Client: What surface of the target does this nanobody cover? The target is a RING-type domain-containing protein from Dreissena polymorpha, possibly just one domain of it.

Target sequence: MEKKTHLLDILDANAPQQTIEDIMRENEEMKQRLMCTVCLDKFRCIVFLPCRHLLACEQCGLPVNTCMRCNTMVKEHMKVIRAVSN

Starting nanobody: QVQLQESGGGLVQAGGSLRLSCAASGTTFIIPLMGWYRQAPGKEREFVATIFSDGSTTYADSVKGRFTISRDNAKNTVYLQMNSLKPEDTAVYYCAVLILDGDEKRYWGQGTQVTVSS

This is the structural model for those sequences.
Amino acid sequence: MEKKTHLLDILDANAPQQTIEDIMRENEEMKQRLMCTVCLDKFRCIVFLPCRHLLACEQCGLPVNTCMRCNTMVKEHMKVIRAVSN
Amino acid sequence: QVQLQESGGGLVQAGGSLRLSCAASGTTFIIPLMGWYRQAPGKEREFVATIFSDGSTTYADSVKGRFTISRDNAKNTVYLQMNSLKPEDTAVYYCAVLILDGDEKRYWGQGTQVTVSS
């Protein structure tokens, strides 16, 4: 009967469900932040120096001369390798 | 909240030209990254061209030399001049902008159809 699910509905709606939903949304946002902001197809791997922002893959990031996040002139392009999480 | 309106799509013969426009509203700041993406039926969306706030541009290899992206900061508008069109350029073209104020917020237009007949 719905009485048992009332407690589960409260837990799902207010605590476990919303918490799980928040975790899944944060995870998807993190995955999107792994993708190049320009092509949306390859992983980010170019850090702009000196500002240290990671926003683009190699192909898209090497031509960038001004960081699109902070407008700092890019003096160096540093390629980084992303570790695969377990 | 940023809103995007594309225009300029249509039907054109191979070898022809079209100019797409995308006006951004809902912000008074210069948008850091504006660009065009496209999706053909049954295919994944692909990058076409991007223009940065400093005016620099990046193009997909498949469109280099044929397409030119530009922007008008006074109108918050990005353009895509498409020349020497081929049937393989047929797709829905989407304008997109990226706002990097805190969260990375990307906004998409509704798309405009470009059809290139052989």

Consultant: It covers a patch made mostly of loops, around target residues T37 to L40 and V64 to R69. The binder's F47, T50 and T58 gather around target V38, its Y37 and W108 lie against target L40, and its E104 forms salt bridges with target R44 and R69. Numbering is sequential along each chain, not an antibody scheme. All structures and binding changes here are computed predictions, not observations.

Client: How do P32F in CDR1 and S53G in CDR2 compare with the incumbent, the best design so far?

Consultant: The variant ranks worse. Originally, binder P32 only grazes target M68, and binder S53 grazes target N71. The variant cannot be placed reliably, so its contacts are unknown. Removing a proline and adding a glycine may loosen the loops.

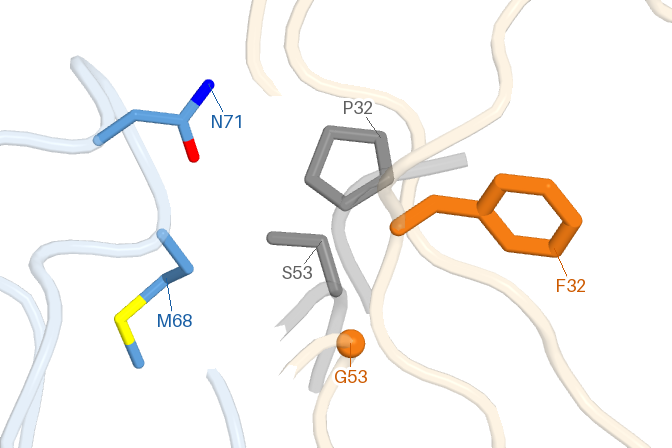
Binder mutations P32F and S53G, with old side chains in gray, new ones in orange, and target M68 and N71 in blue. Throughout, dashed lines are the polar contacts of just the one model drawn; the text goes by what most predictions agree on, which may be fewer bonds.

Client: What about S53T with G102R in CDR3?

Consultant: That is a predicted loss. Both binder residues start at the fringe, S53 near target N71 and G102 near target R69. The new binding geometry is uncertain, though putting one arginine beside another could cause repulsion.

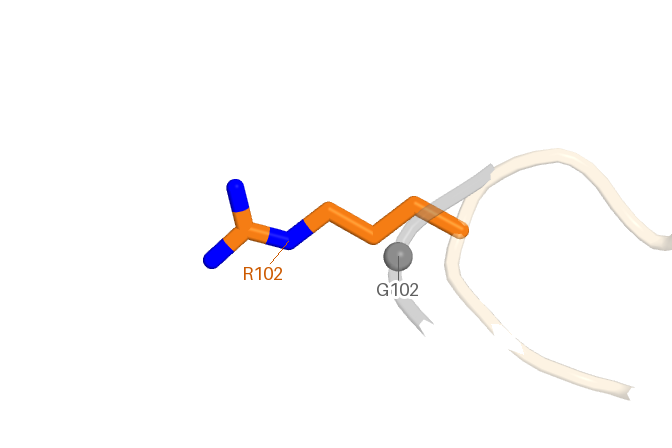
Binder mutation G102R, with no target residue close enough to draw.

Client: Suppose CDR2 takes F52W and D54Y.

Consultant: The modelled interaction gets weaker. In the incumbent, F52 rests against target V64 and M68, and D54 hydrogen-bonds to target T66. Two larger side chains might crowd this stretch, but without a dependable pose that is conjecture.

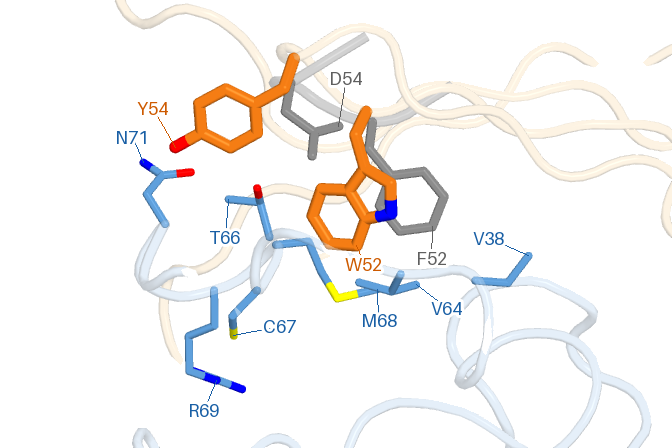
F52W and D54Y laid onto the earlier pose, near target V64, T66 and M68.

Client: And L98I with R106V, both in CDR3?

Consultant: They are expected to reduce affinity. Binder L98 leans on target T37, while binder R106 hydrogen-bonds to that residue's backbone and touches target L40. The variant's placement is unresolved. Side chains that branch close to the backbone may reach this loop less well.

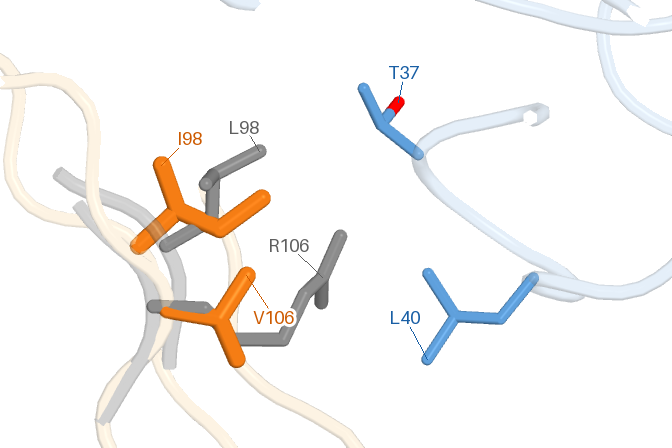
L98I and R106V laid onto the earlier pose, beside target T37 and L40.

Client: What do E104R and R106I do?

Consultant: This pair ranks worse, so the starting design stays. No trustworthy pose emerges. Still, reversing the charge of binder E104 would plausibly turn its attraction to target R44 and R69 into repulsion, and isoleucine's side chain cannot hydrogen-bond to target T37. The two effects cannot be separated.

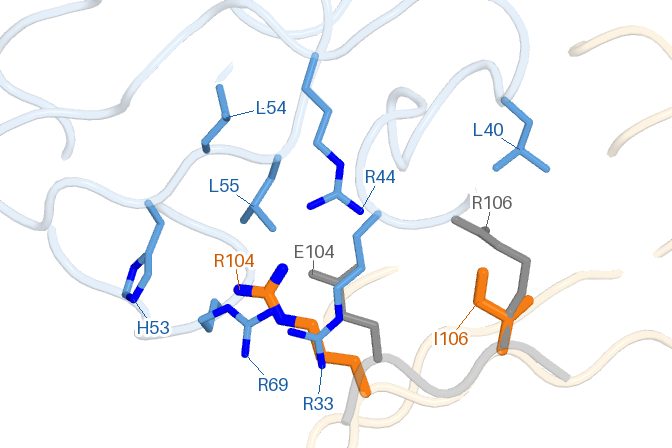
E104R and R106I laid onto the earlier pose, with target residues including L40, R44 and R69.

Client: How does F52T fare alone?

Consultant: Predicted affinity is about unchanged, and the mutation is not kept. Threonine gives up the ring's contact with target M68 and only brushes V64. Elsewhere, binder L100 gains contact with target L55, and the backbone of binder G102 hydrogen-bonds to target R33, which may compensate.

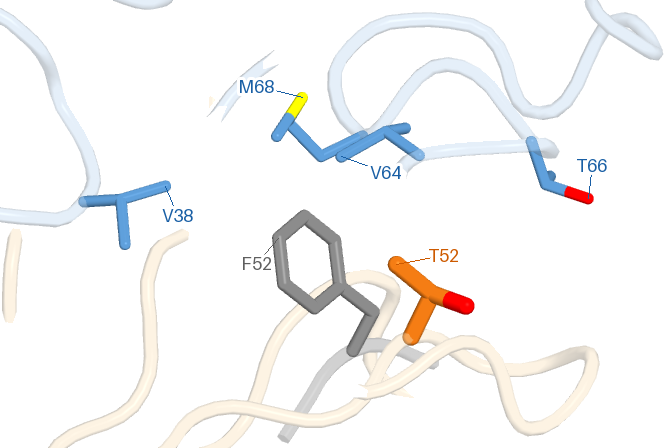
F52T with target V38, V64, T66 and M68.

Client: What happens with T58V in CDR2?

Consultant: The modelled interaction gets much stronger, and this becomes the incumbent. Threonine touches target V38, whereas valine touches target C60 and P63 as well. Binder F52 also gains contact with target V38. Valine is nearly the same shape as threonine, with a methyl replacing the hydroxyl, so the likely explanation is that this nonpolar patch prefers a neighbor with no polar group to bury.

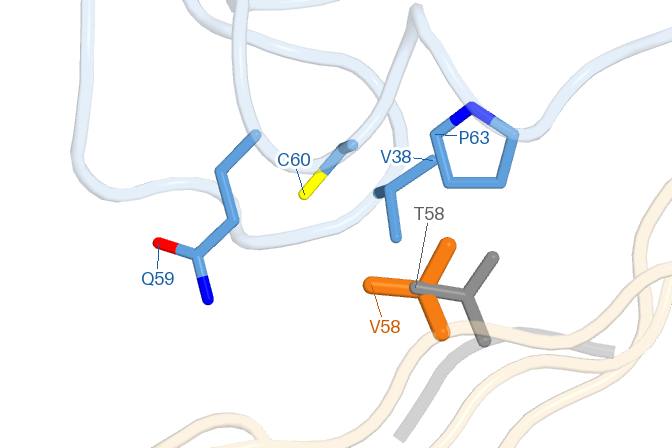
T58V with target V38, Q59, C60 and P63.

Client: From there, what about L33K in CDR1 with V58S?

Consultant: A large predicted loss follows. The incumbent's L33 sits against target T37, and its V58 against target V38, C60 and P63. The variant has no reliable placement, but a charge and a hydroxyl probably suit these packed positions poorly. Either mutation could be responsible.

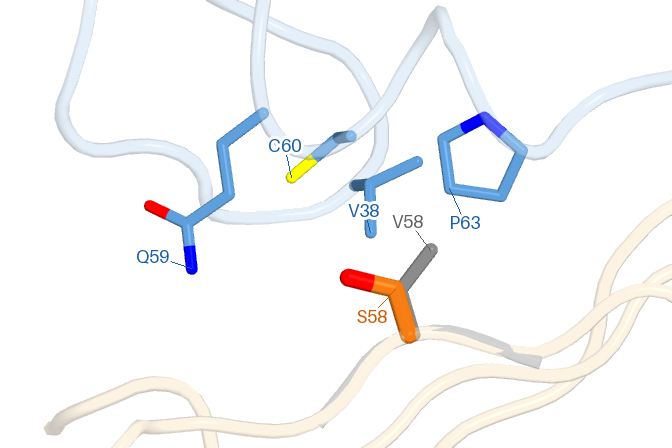
V58S laid onto the earlier pose, near target V38, Q59, C60 and P63.

Client: And two asparagines, S56N in CDR2 and G102N?

Consultant: The variant ranks about level, so the incumbent stands. Binder S56 skims target P63 and N65, while its replacement hydrogen-bonds to the P63 backbone. Binder position 102 trades a faint contact with target R69 for one with R33. Binder E104 gains a salt bridge to target R33, but binder D54 stops packing against target T66. An added hydrogen bond need not improve the prediction.

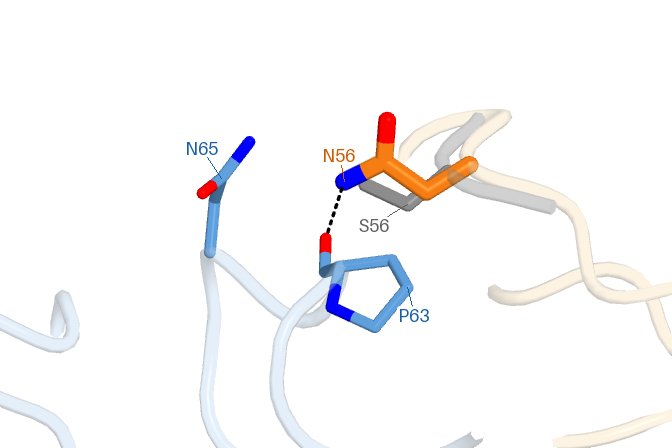
S56N beside target P63 and N65.

Client: How about F52V with R106K?

Consultant: Together they are expected to reduce affinity. Valine retains target V64 but loses V38 and M68. Lysine keeps arginine's charge and its contact with target L40, yet drops the hydrogen bond to the target T37 backbone. With both sites losing contacts, neither can be singled out.

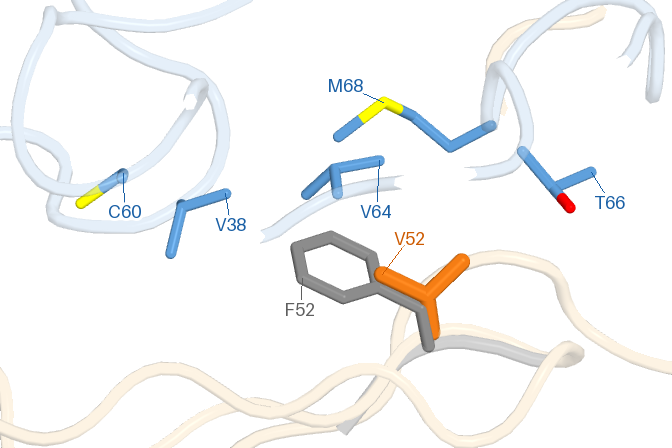
F52V with target residues including V38, V64 and M68.

Client: What if F52M is paired with L100N in CDR3?

Consultant: The modelled interaction weakens. Methionine scarcely reaches target V64, where phenylalanine spans V38, V64 and M68. Binder L100 lies against target L55, M68 and R69, with a backbone hydrogen bond to R69; asparagine keeps only the R69 packing. Binder L98 also loses target T37. Reduced nonpolar coverage is a reasonable explanation.

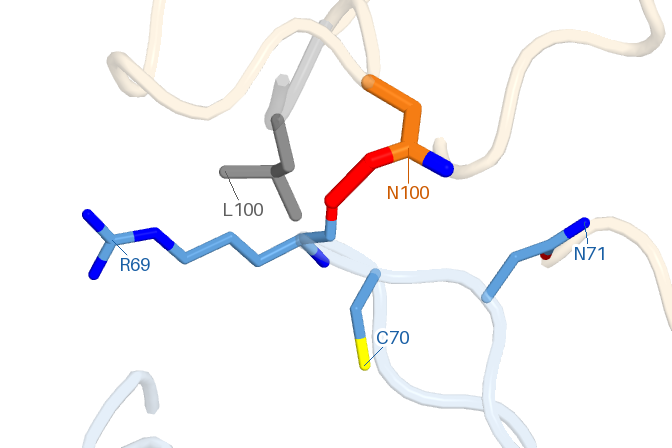
L100N, with the old binder laid onto the new pose, near target R69, C70 and N71.

Client: What comes of F52Y and S56A?

Consultant: They bring a predicted gain, and both are carried forward. Tyrosine keeps target V38 and V64, leaves M68, and adds a hydrogen bond to the target C60 backbone. Alanine only brushes target P63. Binder V58 now meets target Q59 instead of V38, the backbone of binder Y59 hydrogen-bonds to target Q59, and binder D54 loses target T66. The tyrosine hydroxyl may anchor a slightly shifted CDR2, although its effect is not isolated from alanine's.

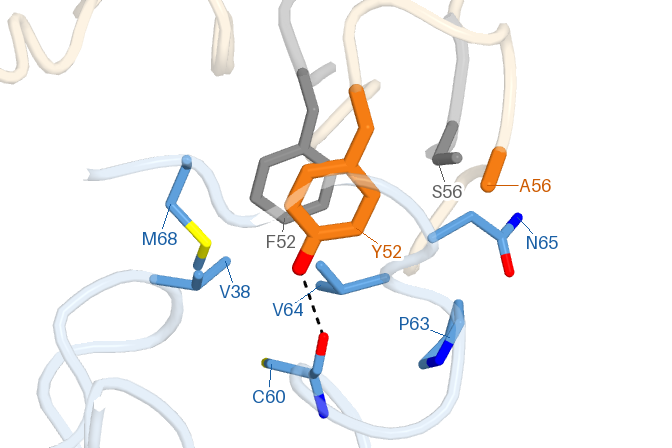
F52Y and S56A with target residues including V38, C60, P63 and V64.

Client: And T50L, also in CDR2?

Consultant: It ranks far worse. Binder T50 sits directly against target V38, and with leucine the complex has no convincing arrangement. Since this is a single mutation, the position itself looks sensitive. Probably there is too little room for a longer side chain, even a nonpolar one.

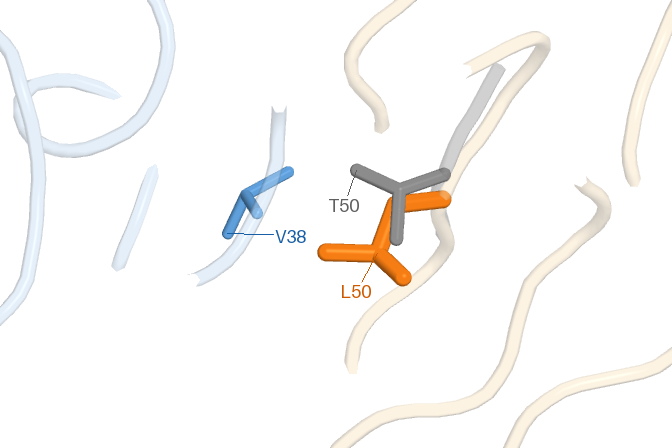
T50L beside target V38.

Client: What does K105R in CDR3 do?

Consultant: The modelled interaction holds about steady, and the incumbent remains. Neither lysine nor arginine makes a lasting contact with the target here, and the charge is conserved, which fits the lack of change.

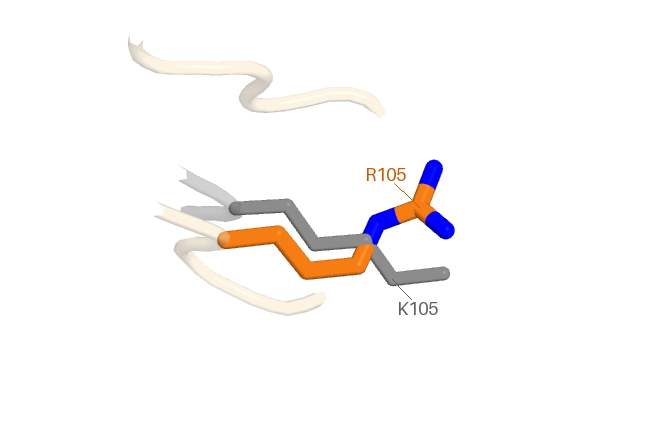
K105R, with no target residue near enough to show.

Client: How do D54N and A56V fare?

Consultant: They are expected to reduce affinity sharply. The incumbent's D54 hydrogen-bonds to target N65, whereas asparagine merely grazes N65 and T66. Valine makes fuller contact with target P63 than alanine does, but the backbone bond from binder Y59 to target Q59 disappears. The lost hydrogen bonds may outweigh the added packing.

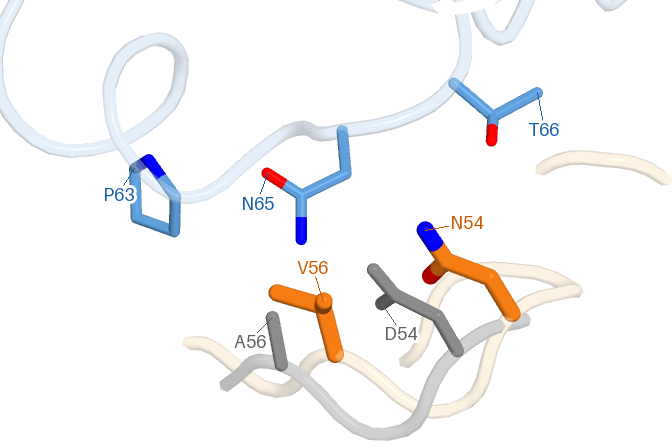
D54N and A56V with target P63, N65 and T66.

Client: What about two phenylalanines, L33F and L98F?

Consultant: This variant ranks better and becomes the incumbent. Binder position 33 keeps target M68 and adds V38, while position 98 keeps target T37 and adds L40. Binder R106 picks up target Q32 but loses its hydrogen bond to T37, and binder E104 loses its salt bridge to target R69. The broader rings seem to cover the loop well enough to offset those losses, though the credit belongs to the pair.

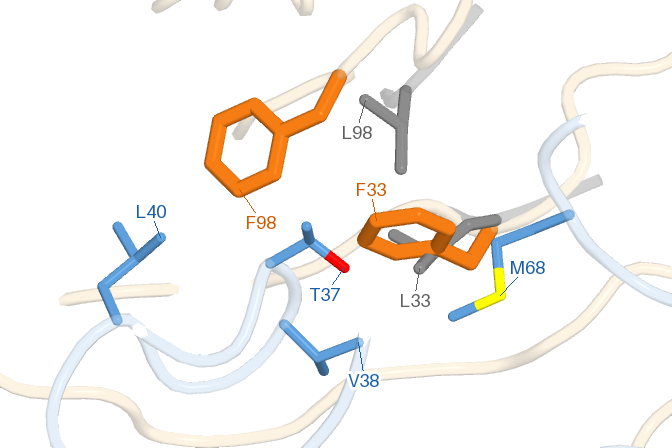
L33F and L98F with target T37, V38, L40 and M68.

Client: And D54R with R106Y?

Consultant: The result is a predicted loss. Arginine at binder position 54 gives up the hydrogen bond to target N65 and hardly reaches T66. Tyrosine exchanges target Q32 for T37 and L40, hydrogen-bonding to the T37 backbone. Binder A56 settles against target P63, and binder E104 regains target R69. However, binder F98 loses target L40, and binder L100 loses target T37 and L55. Disturbed CDR3 packing, the missing aspartate, or both could account for it.

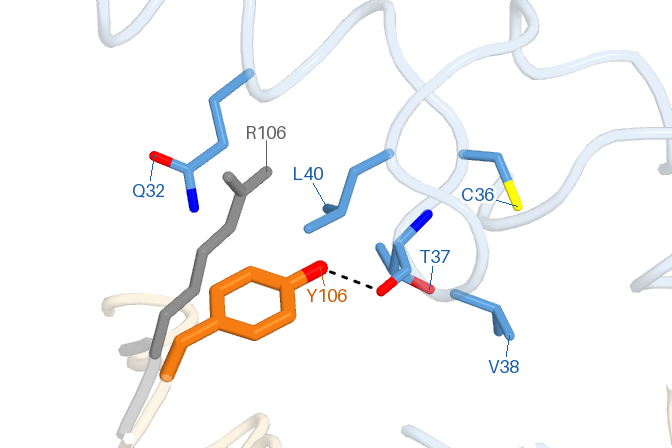
R106Y with target residues including Q32, T37 and L40.

Client: Which design comes out best overall?

Consultant: The one carrying L33F, F52Y, S56A, T58V and L98F. It ranks far better than the start, and its interface is predicted with confidence.

Final nanobody: QVQLQESGGGLVQAGGSLRLSCAASGTTFIIPFMGWYRQAPGKEREFVATIYSDGATVYADSVKGRFTISRDNAKNTVYLQMNSLKPEDTAVYYCAVFILDGDEKRYWGQGTQVTVSS

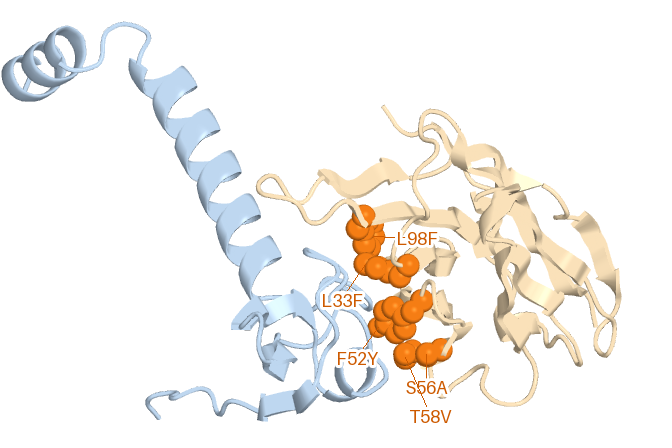
The final complex, with the target pale blue, the binder pale orange, and side chains that differ from the start as orange spheres.

Client: So what does this target want from a binder?

Consultant: The predictions favor nonpolar and aromatic coverage of target T37 to L40, supplied by binder F33, Y37, F47, F98 and W108, with a compact T50 beside target V38. The clearest single gain is valine at binder position 58, next to target C60. Tyrosine at 52, favored together with alanine at 56, combines packing with a hydrogen bond to the target backbone. The best model also keeps binder L100 against target L55, M68 and R69, binder D54 bonded to target N65, and an acidic E104 opposite target R44.

They disfavor leucine at binder position 50. On the less direct evidence of paired mutations, they also argue against polar side chains at 33, 58 and 100, and against replacing the binder's D54, E104 or R106. A new contact is best judged alongside whatever its neighbors lose.